Client: My target is FeaR, a DNA-binding transcriptional activator from Microbacterium: MGSTDLVALREQCFALIEAHFKRPDVNPVWLAQELFVSRRQLDRAFAGGPGVAEILGRRRLKQVVIMAARNPTVAMSVIAVHCGYGTYETFRSQCHRYLHRSPRQARRDLNVTLAA

My starting binder is: MSESEKRHRRLHALFLMADAAKEKAAGEGDKEEAKMYSRMMDELFEEMMKVMKEIAEEEKEEAKQ

The two are predicted to dock like this:
Amino acid sequence: MGSTDLVALREQCFALIEAHFKRPDVNPVWLAQELFVSRRQLDRAFAGGPGVAEILGRRRLKQVVIMAARNPTVAMSVIAVHCGYGTYETFRSQCHRYLHRSPRQARRDLNVTLAA
Amino acid sequence: MSESEKRHRRLHALFLMADAAKEKAAGEGDKEEAKMYSRMMDELFEEMMKVMKEIAEEEKEEAKQ
């Protein structure tokens, strides 16, 4: 696949993620299927940077931060479900991996920022 | 508070302000302005993640002392 084709593929993948990330059945296999490419071809399009799974997880976590700020009394477990996490364990793992925070720490960071 | 923690708080505040601005622009029907703030939020969030990693690394180094 040429470099122009990889750019188009990446752009299409970003669009699918933006439209569907709240659905828990969206994952890299689903994205490859929707784009009519193999999982390997999709992974190749994102070589040299964050992979597709990380990009999807980052988008979900961005939404978690937004929703937590807008809903300070709603539990992080409820927010995670609305953002596409099928289990709390997946959510917690991605918080650690991509935010370098537990969900509790992320909530505390937000509370400190909002109190200022 | 460490310099990394101060930077994180500033980025976090800017991210939330950009979100509020995006919502205002969307509510006024200004789709292009809303997209601009959405892109700004992406950049801010990426920087926040980098700084949070730095903070986590600093915490590990302090724990060794």
């Amino acid at each position: 696949m040429g470099s122009t084709d990889l750019v188009a593929l990446r752009e299409q993948c970003f669009a699918l993620i933006e439209a569907h990330f709240k659905r828990p059945d969206v994952n890299p296999v689903w994205l490859a299927q929707e784009l009519f490419v193999s999982r390997r071809q999709l992974d190749r399009a994102f070589a040299g940077g964050p992979g597709v799974a990380e990009i999807l997880g980052r988008r979900r976590l961005k939404q978690v931060v937004i929703m937590a700020a807008r809903n300070p009394t709603v539990a992080m477990s409820v927010i995670a479900v609305h953002c596409g996490y099928g289990t709390y364990e997946t959510f917690r793992s991605q918080c650690h991996r991509y935010l370098h925070r537990s969900p509790r720490q992320a909530r505390r960071d937000l509370n400190v920022t909002l109190a200022a | 508070m460490s310099e990394s923690e101060k930077r994180h708080r500033r980025l976090h505040a800017l991210f939330l302000m950009a979100d509020a601005a995006k919502e205002k622009a969307a509510g006024e029907g200004d789709k292009e302005e809303a997209k601009m703030y959405s892109r700004m939020m992406d950049e801010l969030f990426e920087e926040m993640m980098k700084v949070m990693k730095e903070i986590a690394e600093e915490e590990k180094e302090e724990a060794k002392q």

How does it sit?

Consultant: Two helices lie against the target. On helix 1, the binder's Phe15 and Leu16 cover a patch around the target's Val65, Ile66 and Ala69, while Asp19 and Glu23 pair with the target's Arg70. On helix 2, the binder's Phe45, Met49 and Met52 line a stretch from the target's Arg58 to Leu99. Every structure and outcome here is computed, not measured. Substitutions are always in the binder, and the residues they contact are the target's.

Client: Take K53L with E59Y, on helix 2. Lys53 rests on His100, and Glu59 grazes Arg101. Is weaker binding predicted than at the start?

Consultant: Yes, weaker binding is predicted. Leu53 still meets His100, while Tyr59 finds no steady partner. Losing either charge might matter.

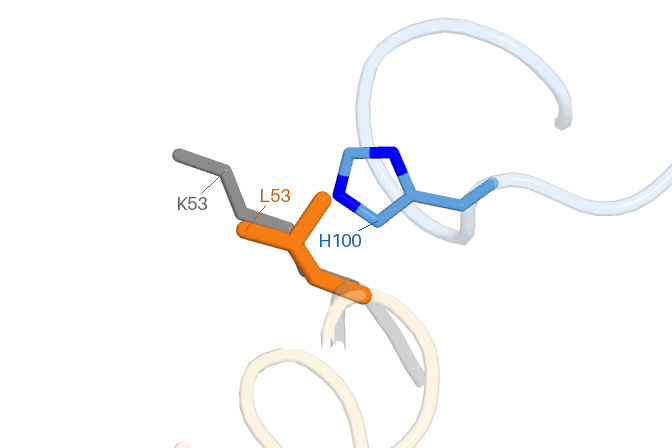
K53L beside the target's His100, with the old side chain gray, the new one orange and target residues blue. Only one of the repeated predictions is pictured each time, with dashes for its possible hydrogen bonds; the text goes by what most predictions agree on, which may be fewer bonds.

Client: Next, D19E with E46Q. Asp19 touches Ile66 and pairs with Arg70; Glu46 pairs with Arg58. Is the prediction better, worse or a tie?

Consultant: Far worse, with no reliable placement of the binder. Lengthening one acid and neutralizing the other may disrupt both salt bridges.

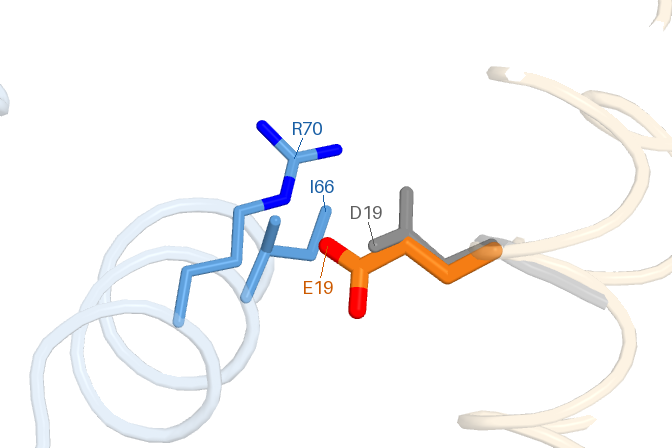
D19E, overlaid on the earlier pose, with the target's Ile66 and Arg70.

Client: On helix 2, Ser38 has no steady partner and Met41 leans on Ile66. Could S38N with M41E tighten the modelled hold?

Consultant: Yes, a tighter hold is predicted, and this becomes the working design. Asn38 hydrogen-bonds to Lys62, and Glu41 forms a salt bridge with it. Surrounding that lysine with polar partners probably helps, though the credit can't be divided.

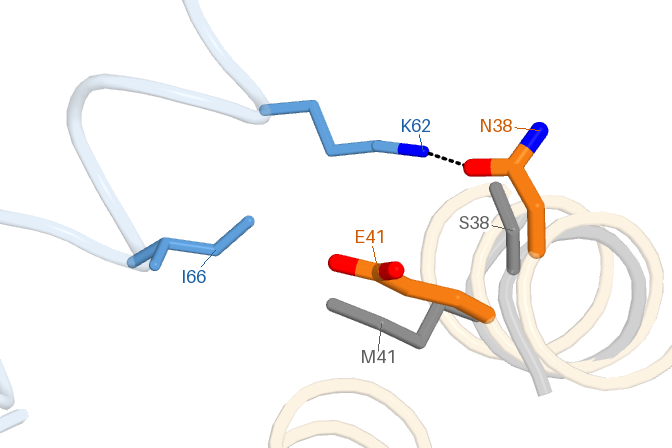
S38N and M41E with the target's Lys62 and Ile66.

Client: The binder's Lys22, on helix 1, now sits near the positive Arg59 and Lys62. Is the K22E candidate expected to bind less well?

Consultant: Yes, much weaker binding is expected. Glu22 gains no lasting contact. Removing apparent repulsion sounds helpful, and the contacts don't explain the loss.

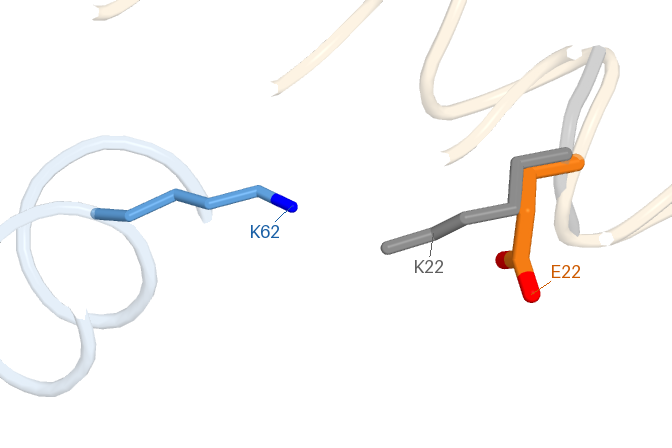
K22E near the target's Lys62.

Client: How would you tag H8Y with N38E? His8, early in helix 1, brushes Asp109 and Thr113; Asn38 bonds to Lys62.

Consultant: Worse, by prediction. Tyr8 makes only glancing contact. Glu38 loses the hydrogen bond and lies near Glu18, which may repel it, and the binder's Phe45 leaves Leu99.

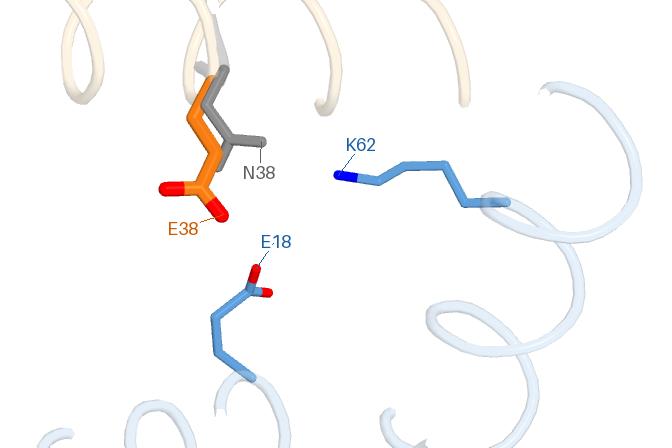
N38E with the target's Glu18 and Lys62.

Client: Arg9, on helix 1, lies against Thr113 and Ala116. Could R9A give a firmer predicted grip?

Consultant: Yes, the modelled grip is firmer, so Ala9 is carried forward. It touches Leu114, as does the binder's Arg10, and the binder's Met1 reaches Val112. A small side chain seems to let the target's tail settle against the helix.

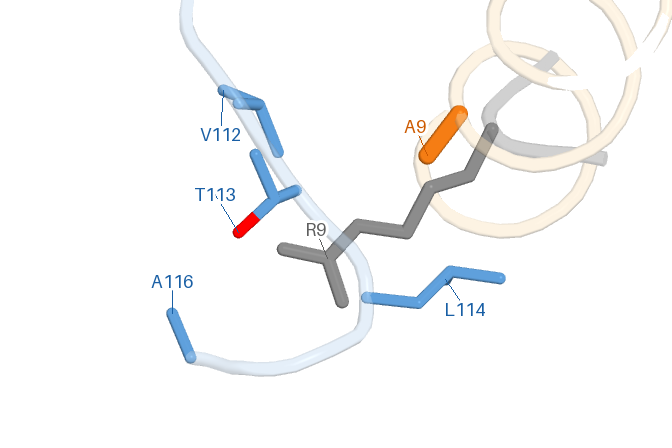
R9A with the target's Val112, Thr113, Leu114 and Ala116.

Client: Met52, on helix 2, nestles among Leu99, Arg101, Ala106 and Asp109. Is weaker binding predicted for M52F?

Consultant: Yes, the computed binding is far weaker. Phe52 keeps most of those neighbors but loses Ala106. The site probably suits a flexible chain better than a rigid ring.

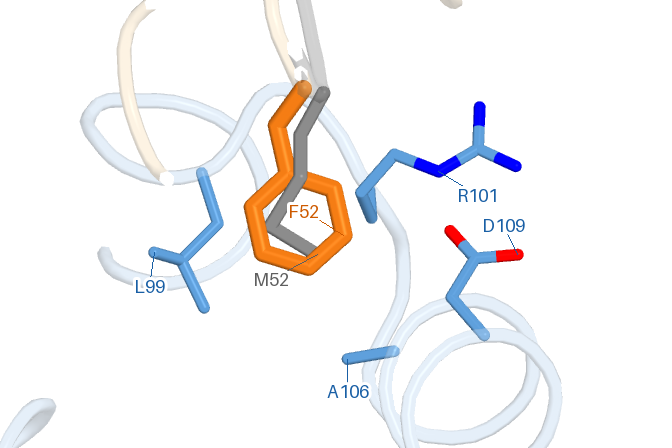
M52F among the target's Leu99, Arg101, Ala106 and Asp109.

Client: Glu23 now just skims Arg70, and Asn38 still bonds to Lys62. Better, worse or tie for E23D with N38V?

Consultant: The prediction is worse. Asp23 makes a salt bridge with Arg70, but valine's side chain cannot hydrogen-bond to Lys62, which may outweigh that gain.

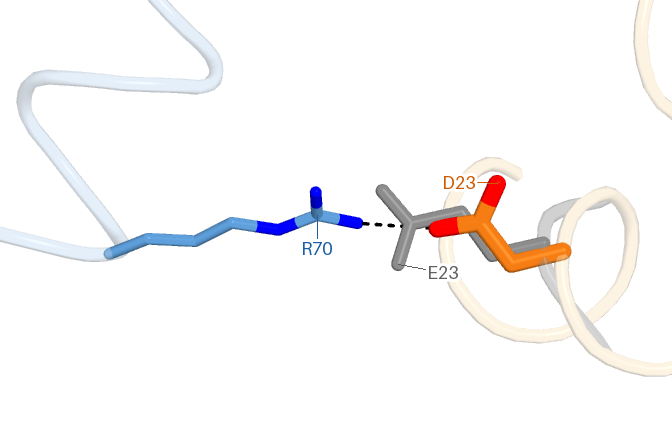
E23D with the target's Arg70.

Client: Could E46Y with M49W strengthen the predicted hold? Glu46 is barely in reach of Arg58, and Met49 contacts Arg58, Tyr98 and Leu99.

Consultant: No, the computed hold is far looser, and the pose is uncertain. Two large rings on adjacent turns of helix 2 may not fit.

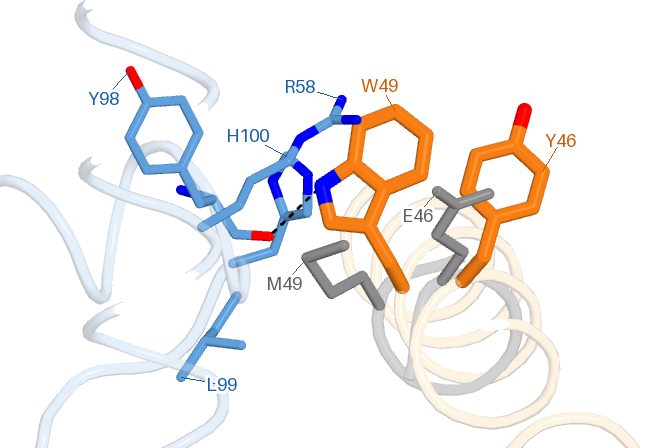
E46Y and M49W with the target's Arg58, Tyr98, Leu99 and His100.

Client: Consider E41Q with F45L. Glu41 pairs with Lys62, and Phe45 spans Leu61, Lys62, Val65 and Leu99. Is weaker binding expected?

Consultant: No, comparable binding is expected, and the working design stays. Both new residues touch just Lys62, without the salt bridge. The contacts don't explain why those losses cost so little.

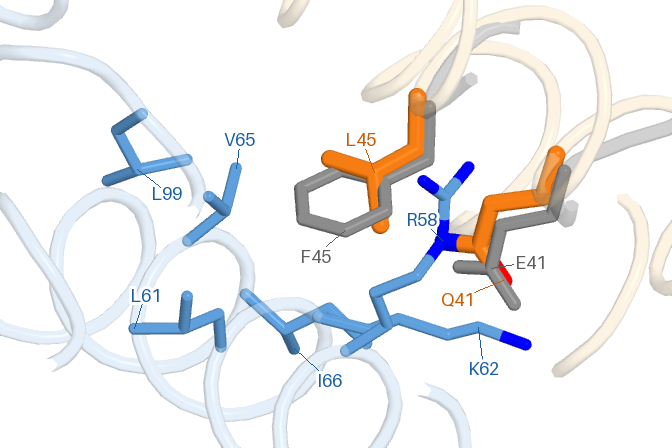
E41Q and F45L with the target's Arg58, Leu61, Lys62, Val65, Ile66 and Leu99.

Client: What tag goes on D19Y, replacing the aspartate that touches Ile66 and pairs with Arg70?

Consultant: Far worse, as predicted binding goes. Tyr19 keeps Ile66 but loses the salt bridge, and the binder's Asn38 lets go of Lys62. Since the candidate containing D19E also suffers, both charge and short length may matter here.

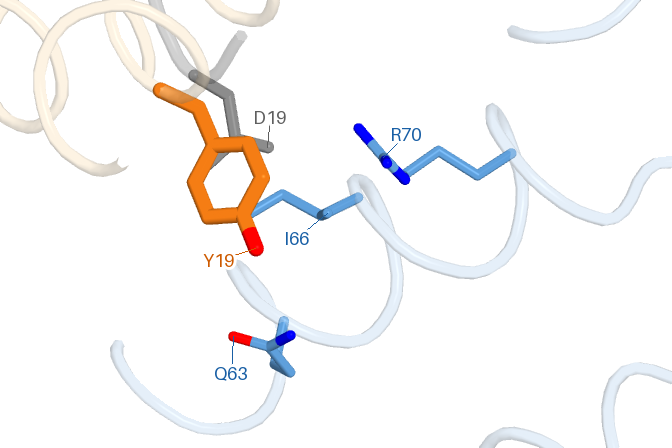
D19Y with the target's Gln63, Ile66 and Arg70.

Client: Back to Lys53, resting on His100. Could K53T be expected to hold more tightly?

Consultant: No, a much looser hold is predicted, although Thr53 keeps that contact and adds a hydrogen bond to His100. The contacts leave this unexplained; lysine's length or charge may count, as leucine also lacks both.

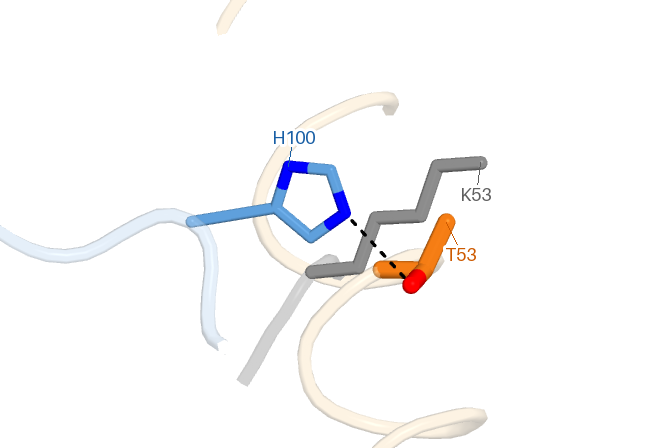
K53T beside the target's His100.

Client: Phe15 covers Lys62, Val65 and Ile66. Would you anticipate a loss with F15L?

Consultant: No, similar binding is predicted, so Phe15 stays. Leu15 retains only Ile66, but the binder's Leu16 now touches it too, and Asp19 packs against Arg70. That resettling may compensate.

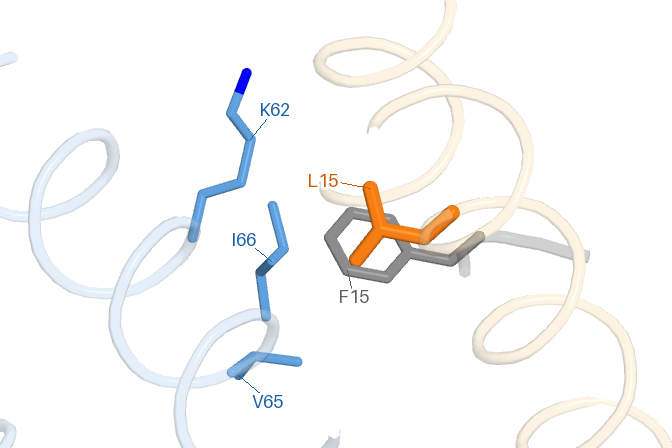
F15L with the target's Lys62, Val65 and Ile66.

Client: On helix 1, His12 sits on Leu110 and Ala20 grazes Arg70. How would you class H12L with A20R?

Consultant: Far better in the prediction, and both enter the working design. Leu12 offers Leu110 a fully hydrophobic partner, while Arg20 puts a like charge near Arg70. The leucine is the more plausible cause, but neither substitution appears alone.

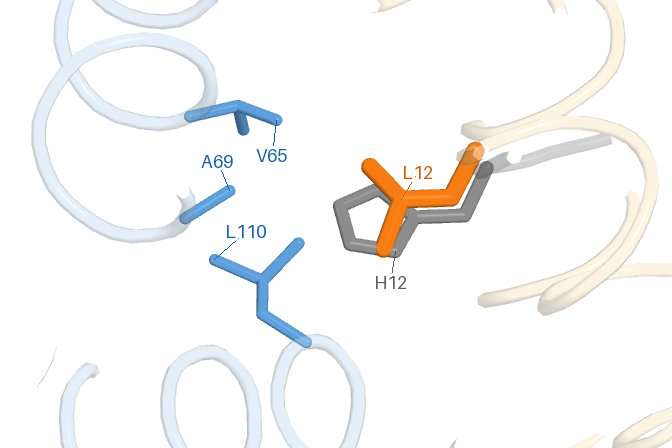
H12L with the target's Val65, Ala69 and Leu110.

Client: Could L16F with F45L tighten the computed grip? Leu16 touches Ala69 and has a backbone hydrogen bond with Arg70; Phe45 still spans Leu61, Lys62, Val65 and Leu99.

Consultant: No, the modelled hold is much looser. Phe16 reaches Val65, Ala69 and Leu114 but loses the hydrogen bond, and Leu45 keeps only Lys62. F45L is tolerated in the earlier pair, so I suspect the larger ring at 16, without proof.

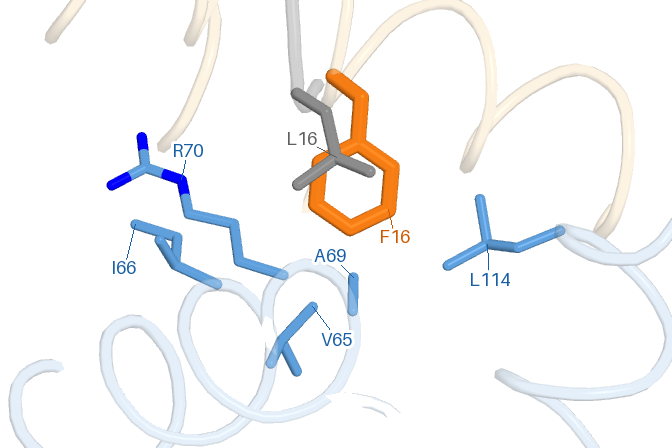
L16F with the target's Val65, Ile66, Ala69, Arg70 and Leu114.

Client: Glu23 now pairs with Arg70, and Glu59 with Arg101 and Arg108. Is the candidate with E23D and E59S predicted to bind less well?

Consultant: Yes, far weaker binding is expected. Asp23 preserves its salt bridge, but Ser59 makes none, and the binder's Met52 slips off Arg101 and Ala106. Glu59 may anchor that end of helix 2, though E23D could contribute.

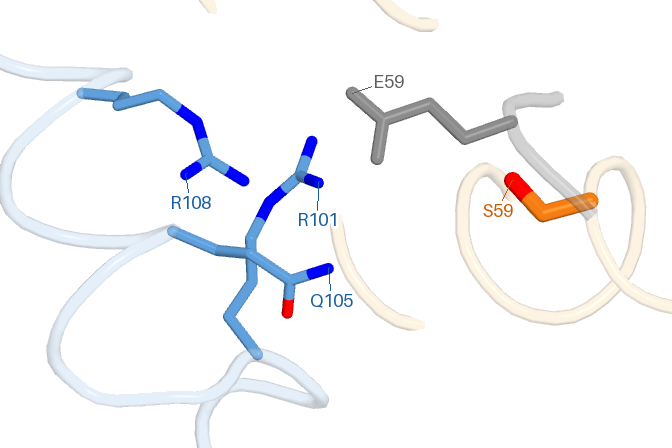
E59S with the target's Arg101, Gln105 and Arg108.

Client: Arg20 lies near Arg70, and Ile55, on helix 2, brushes Arg101 and Asp109. Better, worse or tie for R20I with I55T?

Consultant: Worse, computationally. Ile20 only skims Arg70, and Thr55 only Arg101. Such slight contacts explain little, but removing the like charge brings no net gain in this pair.

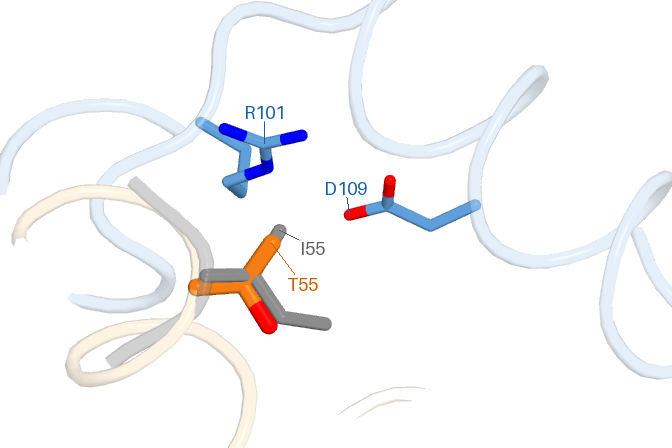
I55T with the target's Arg101 and Asp109.

Client: Which design comes out best?

Consultant: The one carrying R9A, H12L, A20R, S38N and M41E, with a confidently modelled interface and far better predicted binding than the start: MSESEKRHARLLALFLMADRAKEKAAGEGDKEEAKMYNRMEDELFEEMMKVMKEIAEEEKEEAKQ

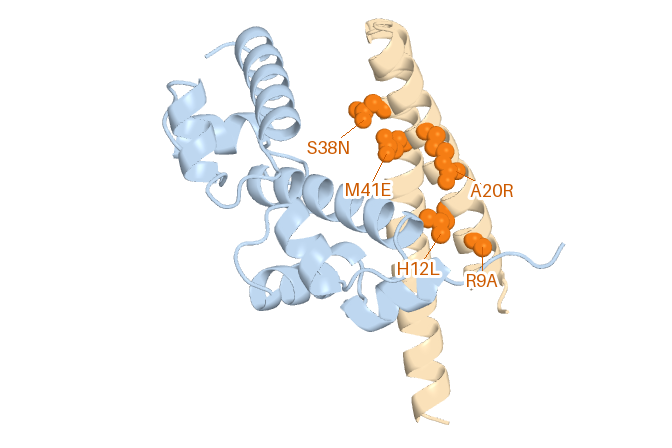
The final complex, target pale blue and binder pale orange, with side chains that differ from the start as orange spheres.

Client: So what does this target want?

Consultant: The predictions favor a hydrophobic strip edged with partners for the target's positive residues. In the binder, that means a small residue at 9, leucine at 12 and 16, and flexible methionine at 49 and 52. The phenylalanines at 15 and 45 pack broadly, but leucine can be tolerated.

Around the strip, they favor Asp19 and Glu23 toward the target's Arg70, Asn38 and Glu41 toward Lys62, Glu46 toward Arg58, and Glu59 toward Arg101 and Arg108. Evidence from single substitutions supports Ala9, Asp19, Lys22, Met52 and Lys53; the other preferences rest largely on pairs and contacts.

They disfavor new aromatic rings at 19 and 52, and possibly at 16, 46 and 49. They also argue against adding acids indiscriminately: the binder's Lys22 is preferred to glutamate even beside the target's positive charges.